# Swapping side chains on a nanobody against a PilZ domain protein

The target is a PilZ domain-containing protein from Gammaproteobacteria, and the sequence used here may be just one domain of it. The modelled binding site lies mostly on beta strands, with contributions from loops and a helix, and it mixes hydrophobic side chains with charged ones.

Target sequence: MPASTNGLAVQERRKLERHHVSSSLEVFDLDTGEFLGRVVDLHTEGLMLLSERPIELYRGYTLQVNLPMIFDGMREILLDARSLWHRESLAGGQYWTGLHFTHLPDASRRCIERMVGSA

Starting nanobody (VHH): QVQLVETGGGLVQPGGSLRLSCTASGFSVSSYYMNWVRQAPGKGLEWLSGITPIFGITYYADSVKGRFTISRDNAKNTLYLQMNSLQPDDTAVYFCARVEFSGGSGPREYWGQGTQVTVSS

The predicted pose of the binder on its target:
């Protein structure tokens, strides 16, 4: 069977991973499709998430981070991260979660570096 | 060194409006997650609003959504909270805070000293 079947699978993954442009940096668990929360801080080594439920600690995730517009040619950033901590927000019912990047594809790394480095 | 100074508080009648300012030193407000938090007399801290560092995306607690607006002026390095339709329950000390990711055991936080807002007839 030709590797062209692999090309179709890539196209289908792109379609599955494509999300509409949003007014927030929405984060999804790529393996389950679950909405996890929104990015409130982005760093070269990790991110901080605002969520309505606690994120299980010390757990690995493959994340899709949707961008509010096309940035550096991308509509989303894909990465692997591990949850380190969470803190219940002062307003109650919401959580801040720190996630450390465990794998950052080259395109995602460049995009994050441009966003953070312009600061 | 990081400094945050809130101003613009005062006495206002119910239904009135007030704009708070938070002037930052030692960092750019556009580079960090900036927040407004208040503390009413005898009560705990209540988060009100935040604005993100990269795209300036704003979030609001349900208690203030539609009445309060967070914004920033990067040229003046100042964070704002426009407060409309104020009610006596909005009486509190208002703080601005920088809250950021840490690889440690929790977020890193920097707070101002706060400014008093009093809403009374």
């Amino acid at each position: 069977m030709p590797a062209s079947t692999n090309g179709l699978a890539v196209q289908e993954r792109r379609k599955l991973e494509r999300h509409h442009v949003s007014s927030s940096l929405e984060v999804f668990d790529l393996d389950t499709g679950e909405f996890l929360g929104r990015v409130v801080d982005l760093h070269t080594e990790g991110l901080m998430l605002l969520s309505e439920r606690p994120i299980e600690l010390y757990r690995g995730y493959t994340l899709q981070v949707n961008l509010p517009m096309i940035f550096d040619g991308m509509r989303e950033i894909l990465l692997d991260a591990r949850s380190l901590w969470h803190r219940e927000s002062l307003a109650g019912g919401q959580y801040w979660t720190g996630l450390h990047f465990t794998h950052l594809p080259d395109a995602s790394r460049r995009c994050i570096e441009r966003m953070v480095g312009s600061a | 060194q990081v400094q945050l100074v809130e101003t613009g508080g005062g006495l206002v009648q119910p239904g009135g409006s007030l704009r708070l300012s938070c002037t930052a030193s030692g960092f750019s407000v556009s580079s960090y997650y900036m927040n407004w938090v208040r503390q009413a007399p005898g009560k705990g801290l209540e988060w009100l609003s935040g604005i993100t560092p990269i795209f300036g995306i704003t979030y609001y607690a349900d208690s203030v959504k539609g009445r309060f607006t967070i914004s920033r002026d990067n040229a003046k390095n100042t964070l704002y909270l426009q407060m409309n339709s104020l009610q006596p329950d909005d009486t509190a000390v208002y703080f601005c805070a920088r809250v950021e990711f840490s690889g440690g055991s929790g977020p890193r936080e920097y707070w101002g000293q706060g400014t008093q807002v009093t809403v009374s007839s």

Every structure and outcome below is a computed prediction, and none rests on a measurement. Residues are numbered sequentially along each chain, without an antibody numbering scheme. Each mutant is built on and compared with the current lead, which at first is the starting nanobody.

## 1. F55G and P107A

What happens when F55G and P107A each remove a ring? In the binder's CDR2, F55 rests against target L25, P68, M69 and M115, while P107 in CDR3 meets target W85 and R87.

Predicted affinity decreases sharply, and no reliable binding pose emerges. Lost hydrophobic contact is a plausible cause, though this pair cannot show how much each swap matters.

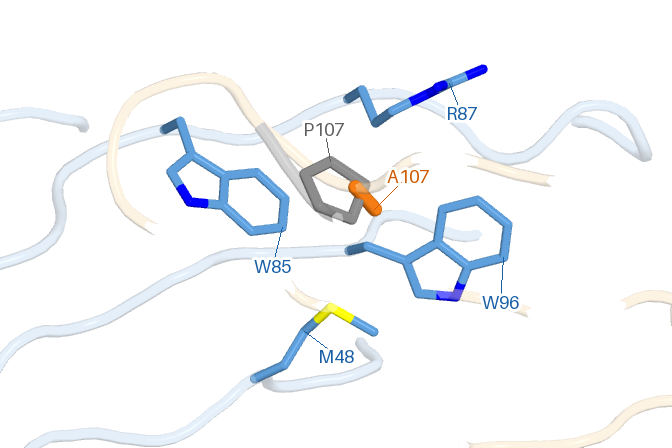
P107A near target W85 and R87, with the old side chain in gray, the new one in orange and target residues in blue. Here and below, any dashes link polar atoms that lie close in one sampled model; only those that persist from model to model count as bonds in the text.

## 2. I54V and F101T

How do the smaller side chains of I54V and F101T fare? I54 in CDR2 touches target M115. F101 in CDR3 lies against target H43, E45, G46, L47, G98 and L99, and makes a backbone hydrogen bond to D41.

The pair is expected to hurt badly, and the nanobody's placement becomes uncertain. Threonine probably cannot cover the phenylalanine's broad footprint, but I54V may contribute too.

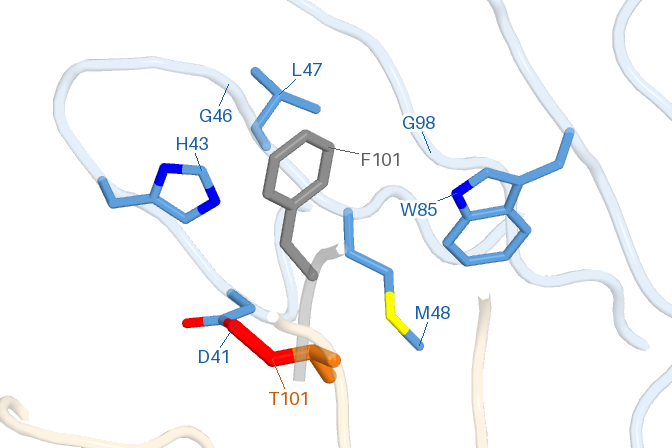
F101T among target D41, H43, G46, L47 and W85.

## 3. Y33F and P107A

What if Y33F accompanies P107A? Y33 in CDR1 sits on target V40, M48 and W96, and binder P107 leans on target W85 and R87.

This mutant is computed to be unfavorable, so the starting design remains the current lead. Without a dependable pose, contacts cannot tell us whether the missing hydroxyl or the missing proline ring is responsible.

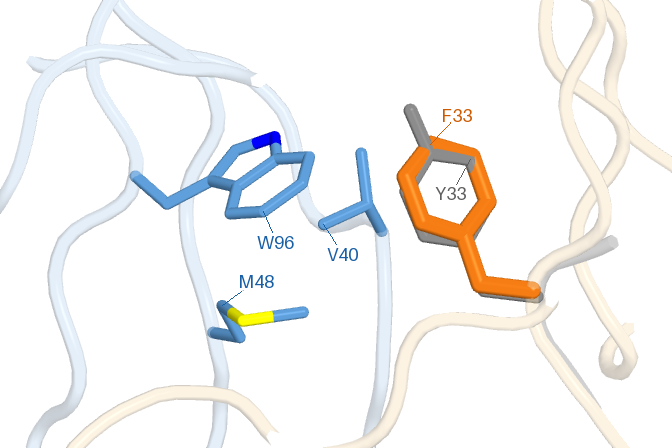
Y33F beside target V40, M48 and W96.

## 4. T52I

What does T52I do in CDR2, where the threonine touches target V40?

Predicted affinity increases greatly, and this mutant becomes the current lead. I52 still contacts V40. Isoleucine keeps threonine's branched shape but replaces the hydroxyl with hydrocarbon, which probably suits a valine neighbor better.

Nearby, binder Y59 gains a hydrogen bond to the backbone of target V39. Binder W47 takes over from Y59 against target L50, and binder I54 takes over from F55 against target L25.

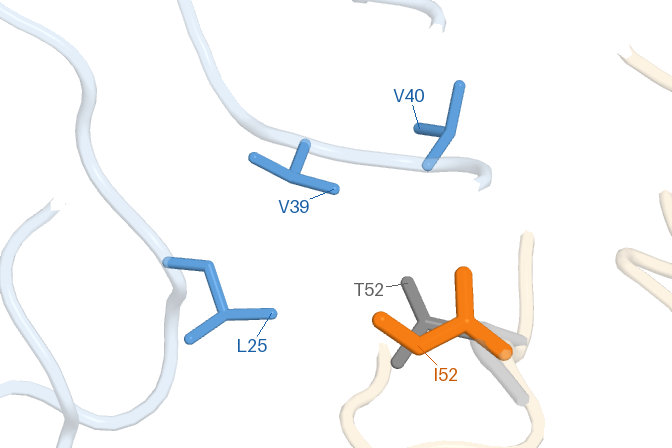
T52I with target L25, V39 and V40.

## 5. Y33L

Can an aliphatic side chain serve in place of a ring, as in Y33L? In the current lead, Y33 covers target V40, M48 and W96 and also hydrogen-bonds to W96.

The swap is predicted to be strongly deleterious. L33 retains only the V40 contact, which suggests that leucine, although hydrophobic, lacks the reach to span this patch.

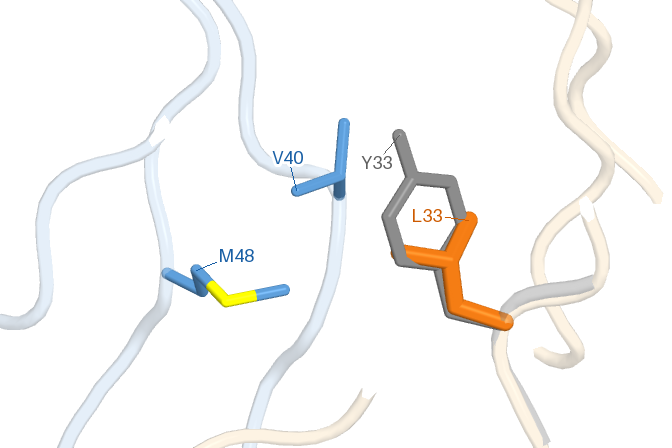
Y33L near target V40 and M48, with the old binder overlaid on the new pose.

## 6. Y59R

How does Y59R, a positive charge in CDR2, affect the interface? Y59 lies along target S24, R38, V39 and V40 and hydrogen-bonds to the backbone of L25 and V39.

Predicted affinity decreases. R59 gives up those interactions and sits close to target R38, where the like charges probably repel. Small gains elsewhere, such as binder W47 meeting target A91, apparently do not compensate.

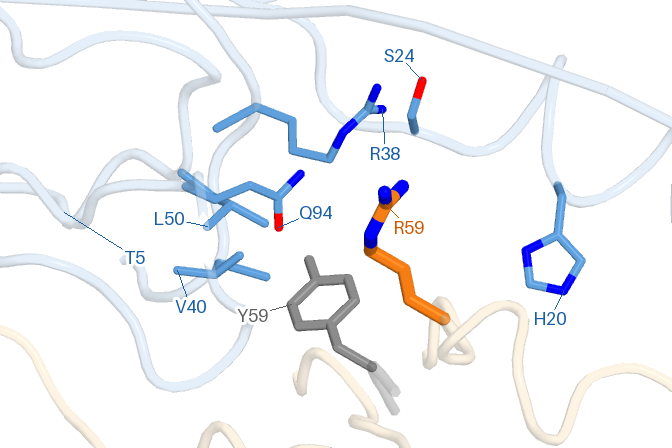
Y59R with target S24, R38, V40 and L50.

## 7. F55V and E109S

What follows from combining F55V with E109S? Binder F55 now nestles against target P68, M69, F71 and M115, and E109 in CDR3 forms a salt bridge with target R87.

Together they are computed to be highly unfavorable, leaving no trustworthy pose. Shrinking a hydrophobic anchor and removing a charge pair could both be costly, and their effects cannot be separated here.

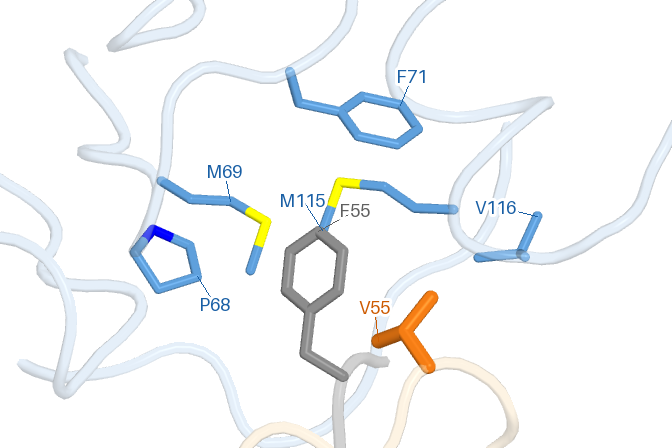
F55V facing target P68, M69, F71 and M115.

## 8. F55E and V99A

What about F55E together with V99A? Binder F55 occupies the nonpolar patch of target P68, M69, F71 and M115, while V99 in CDR3 contacts target M48 and W96.

A large decrease in predicted affinity follows. E55 only grazes P68, A99 keeps W96 but loses M48, and binder I54 slips away from target L25 and L42. A carboxylate is likely a poor match for that greasy patch, although the alanine may share the blame.

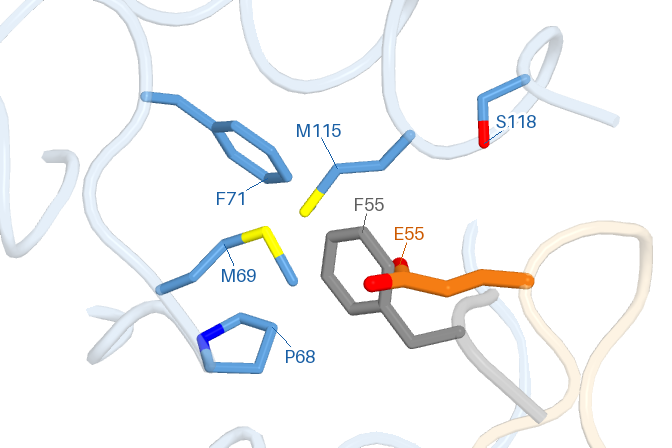
F55E alongside target P68, M69, F71 and M115.

## 9. Y59N

How does Y59N, a short and uncharged polar replacement, compare with tyrosine? Binder Y59 stretches across target S24, R38, V39 and V40 while hydrogen-bonding to the target backbone.

It is expected to hurt considerably. N59 makes only glancing contact with R38, and the backbone hydrogen bonds disappear. Taken with Y59R, this suggests that polar groups alone are insufficient: the ring probably supplies both contact surface and the right placement for the hydroxyl.

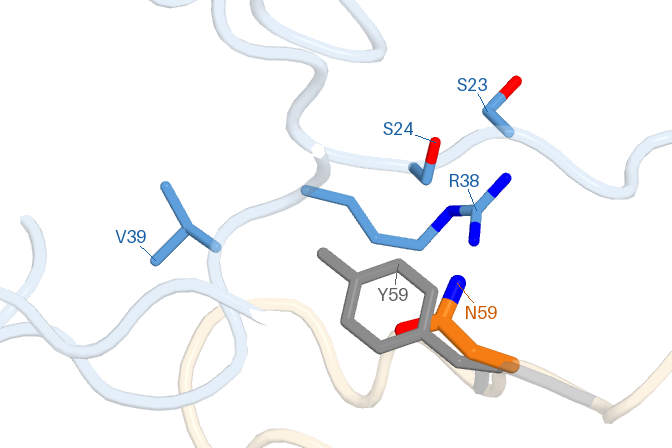
Y59N near target S23, S24, R38 and V39, with the old binder superimposed on the new pose.

## 10. P107E

What happens when P107E puts an acid beside an arginine? The CDR3 proline rests on target W85 and R87.

The change is predicted to be very deleterious. E107 does form a salt bridge with R87, but it loses W85, and binder V99 and F101 lose target M48 and L47, respectively. Proline's fit against the tryptophan, and perhaps its stiffening of the loop, seem to be worth more than the added charge pair.

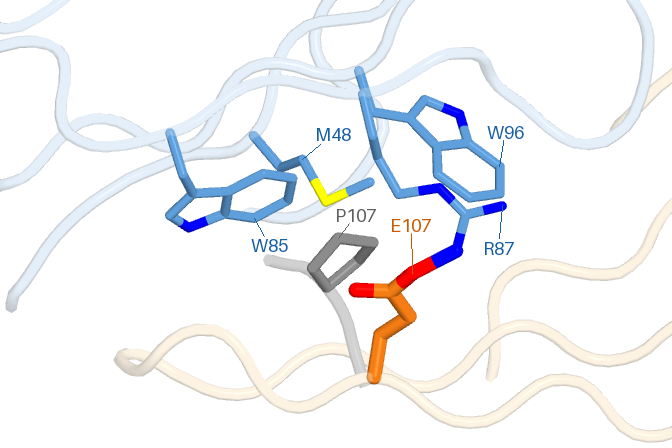
P107E with target M48, W85, R87 and W96.

## 11. F55G

What does F55G do on its own? It removes the binder side chain that contacts target P68, M69, F71 and M115.

Predicted affinity decreases steeply. G55 has no lasting contact with the target, and binder Y33 loses both target M48 and its hydrogen bond to W96. The uncovered hydrophobic patch is the likely cause, possibly compounded by glycine's flexibility.

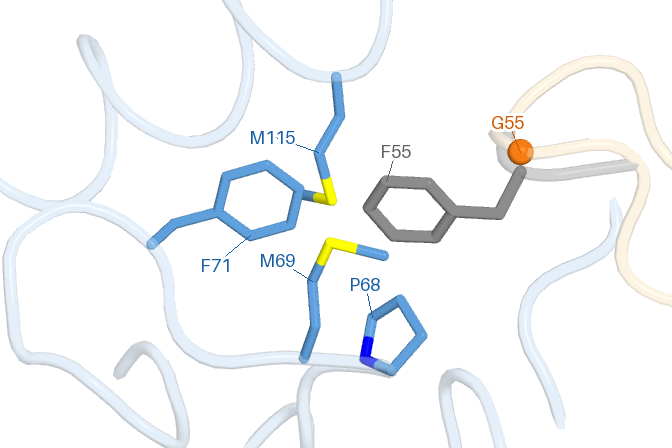
F55G opposite target P68, M69, F71 and M115.

## 12. Y33W

How does the larger ring of Y33W suit CDR1? The tyrosine touches target V40, M48 and W96, with a hydrogen bond to W96.

Tryptophan is computed to be markedly unfavorable. W33 keeps the same neighbors but lacks the hydrogen bond, and binder E109 no longer lies snugly against target R87. These modest changes do not fully explain so large an effect, though the bulkier ring may fit awkwardly.

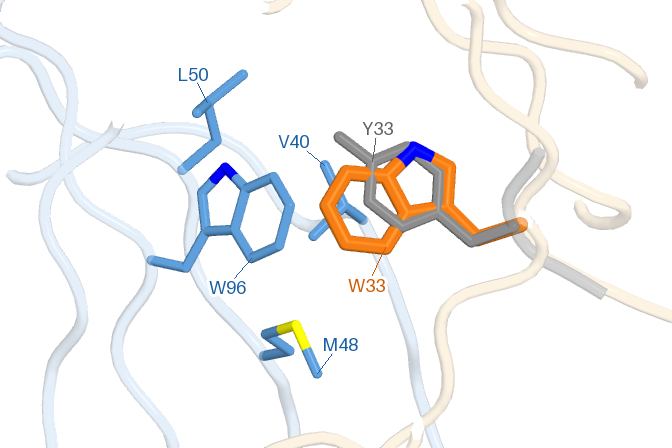
Y33W against target V40, M48, L50 and W96.

## 13. G103L

What comes of adding a side chain to CDR3 with G103L? The glycine only brushes target L84.

The swap is expected to help, and it joins T52I in the current lead. L103 reaches target E45, L84 and H100 and makes a backbone hydrogen bond to W85, so it probably benefits from previously unused surface.

Binder N35 and V99 pick up target L90, while binder W47 lets go of L50 and L90. Binder Y33 also loses its hydrogen bond to target W96, suggesting that this bond is dispensable.

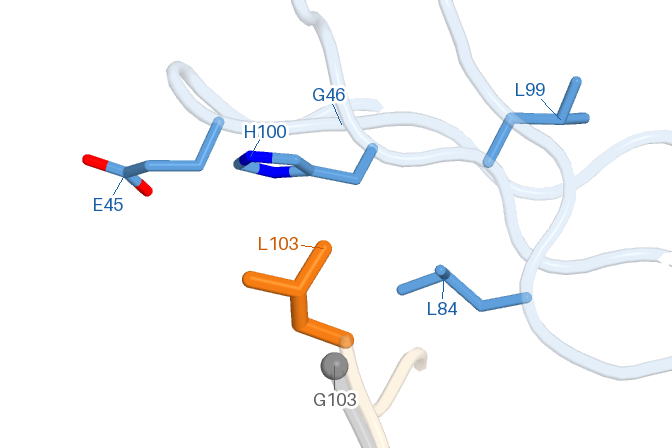
G103L among target E45, G46, L84 and H100.

## 14. I54M

Does the longer, more flexible side chain of I54M change things? Binder I54 is tucked against target L25, L42 and M115.

Methionine is predicted to be deleterious. M54 keeps those partners and even adds target D41, so its contacts offer no clear explanation. One possibility is that the stiffer, branched isoleucine pays less to settle into place.

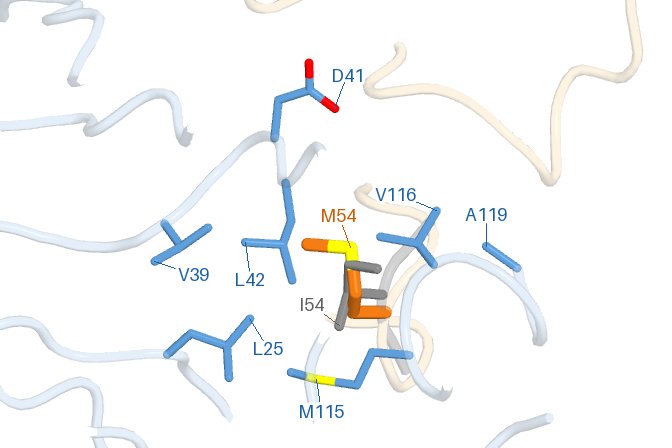
I54M with target L25, D41, L42 and M115.

## 15. L103V and G104R

How do the adjacent CDR3 swaps L103V and G104R play out? L103 contacts target E45, L84 and H100 and has a backbone hydrogen bond to W85, a residue that binder G104 scarcely reaches.

Predicted affinity increases, and both swaps enter the current lead. V103 sits against target G46 and H100 and preserves the bond to W85, while R104 only skims L84 and W85. Binder F101 loses its backbone hydrogen bond to target D41.

The contacts do not make the gain obvious. Valine may fit more neatly, or replacing glycine may steady the loop, but neither swap can be credited alone.

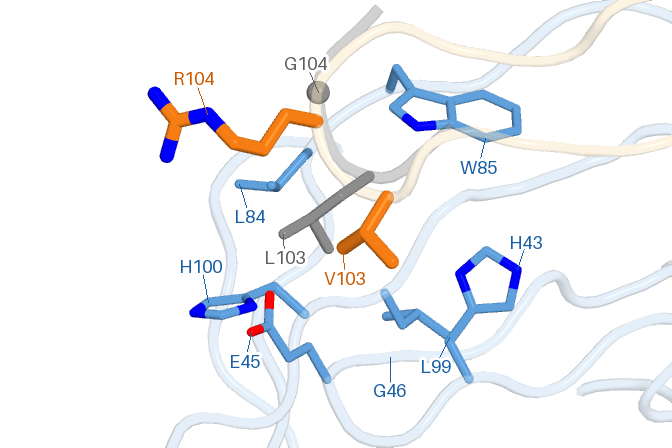
L103V and G104R near target E45, G46, L84, W85 and H100.

## 16. F55A

With CDR3 altered, what is the effect of F55A in CDR2? Here F55 contacts target L25, P68, M69, F71 and M115.

Alanine is expected to hurt. A55 makes no persistent contact with the target, presumably because a methyl group cannot reach the surface that the ring covers. This agrees with the result for glycine.

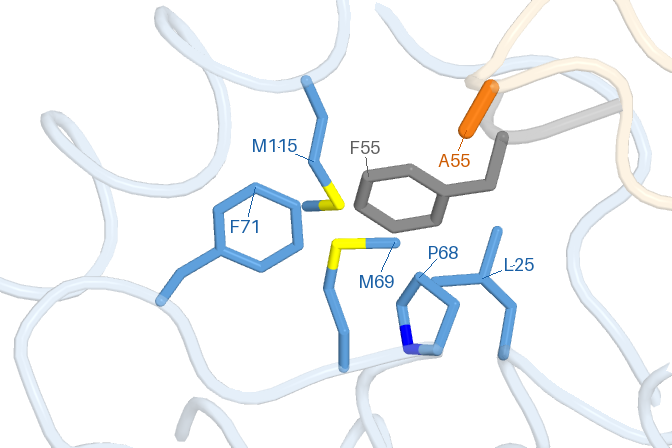
F55A beside target L25, P68, M69, F71 and M115.

## 17. T58N

What does T58N, an exchange of small polar residues, do in CDR2? T58 lightly touches target S23.

The swap is predicted to be neutral, and the current lead keeps its threonine. N58 has no stable target contact, although binder F101 gains a backbone hydrogen bond to target H43. Position 58 probably lies too near the edge of the interface for this exchange to matter.

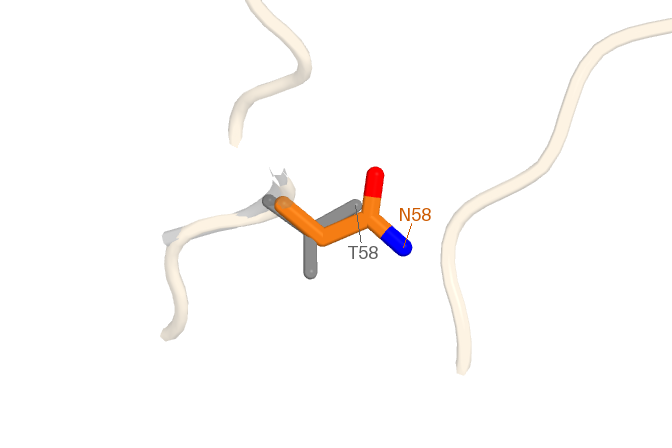
T58N, with no target residue close enough to be drawn.

## The best design and what this target wants

The best design overall is mutant 15, which differs from the start by T52I, G103V and G104R. Its predicted affinity is far higher than the starting nanobody's, and its interface is modelled with confidence.

Final sequence: QVQLVETGGGLVQPGGSLRLSCTASGFSVSSYYMNWVRQAPGKGLEWLSGIIPIFGITYYADSVKGRFTISRDNAKNTLYLQMNSLQPDDTAVYFCARVEFSVRSGPREYWGQGTQVTVSS

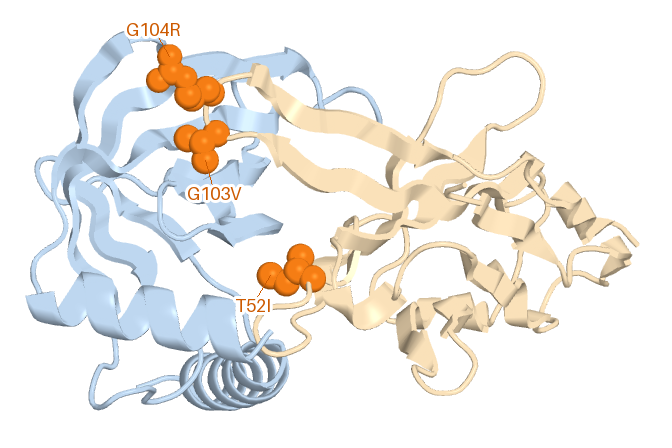
The whole final complex, with the target in pale blue, the binder in pale orange and the side chains that differ from the start as orange spheres.

The predictions favor a hydrophobic, closely fitted CDR2. Binder position 52 prefers isoleucine to threonine against target V40, and position 54 prefers isoleucine to methionine beside target L25, L42 and M115. Phenylalanine at 55 covers the target patch around P68, M69 and F71. Tyrosine is favored at binder 59, where it bonds to the target backbone, and at 33 in CDR1, where neither leucine nor tryptophan matches it over target V40, M48 and W96.

In CDR3, the favored design keeps V99 against target L90 and W96, F101 spread across the surface around target H43 and G46, P107 on target W85, and E109 paired with target R87. Of these, only the proline is tested by a lone swap. Binder position 103 does well with an aliphatic side chain near target H100 and a backbone hydrogen bond to W85, while arginine at 104 is supported only in company with V103.

The predictions argue against stripping away the aromatic side chains, placing a positive charge at binder 59 beside target R38, or trading the proline for a salt bridge. An acid at binder 55 also looks unpromising. Above all, they favor side chains whose size and shape match the target's nonpolar patches, since an extra contact does not by itself raise predicted affinity.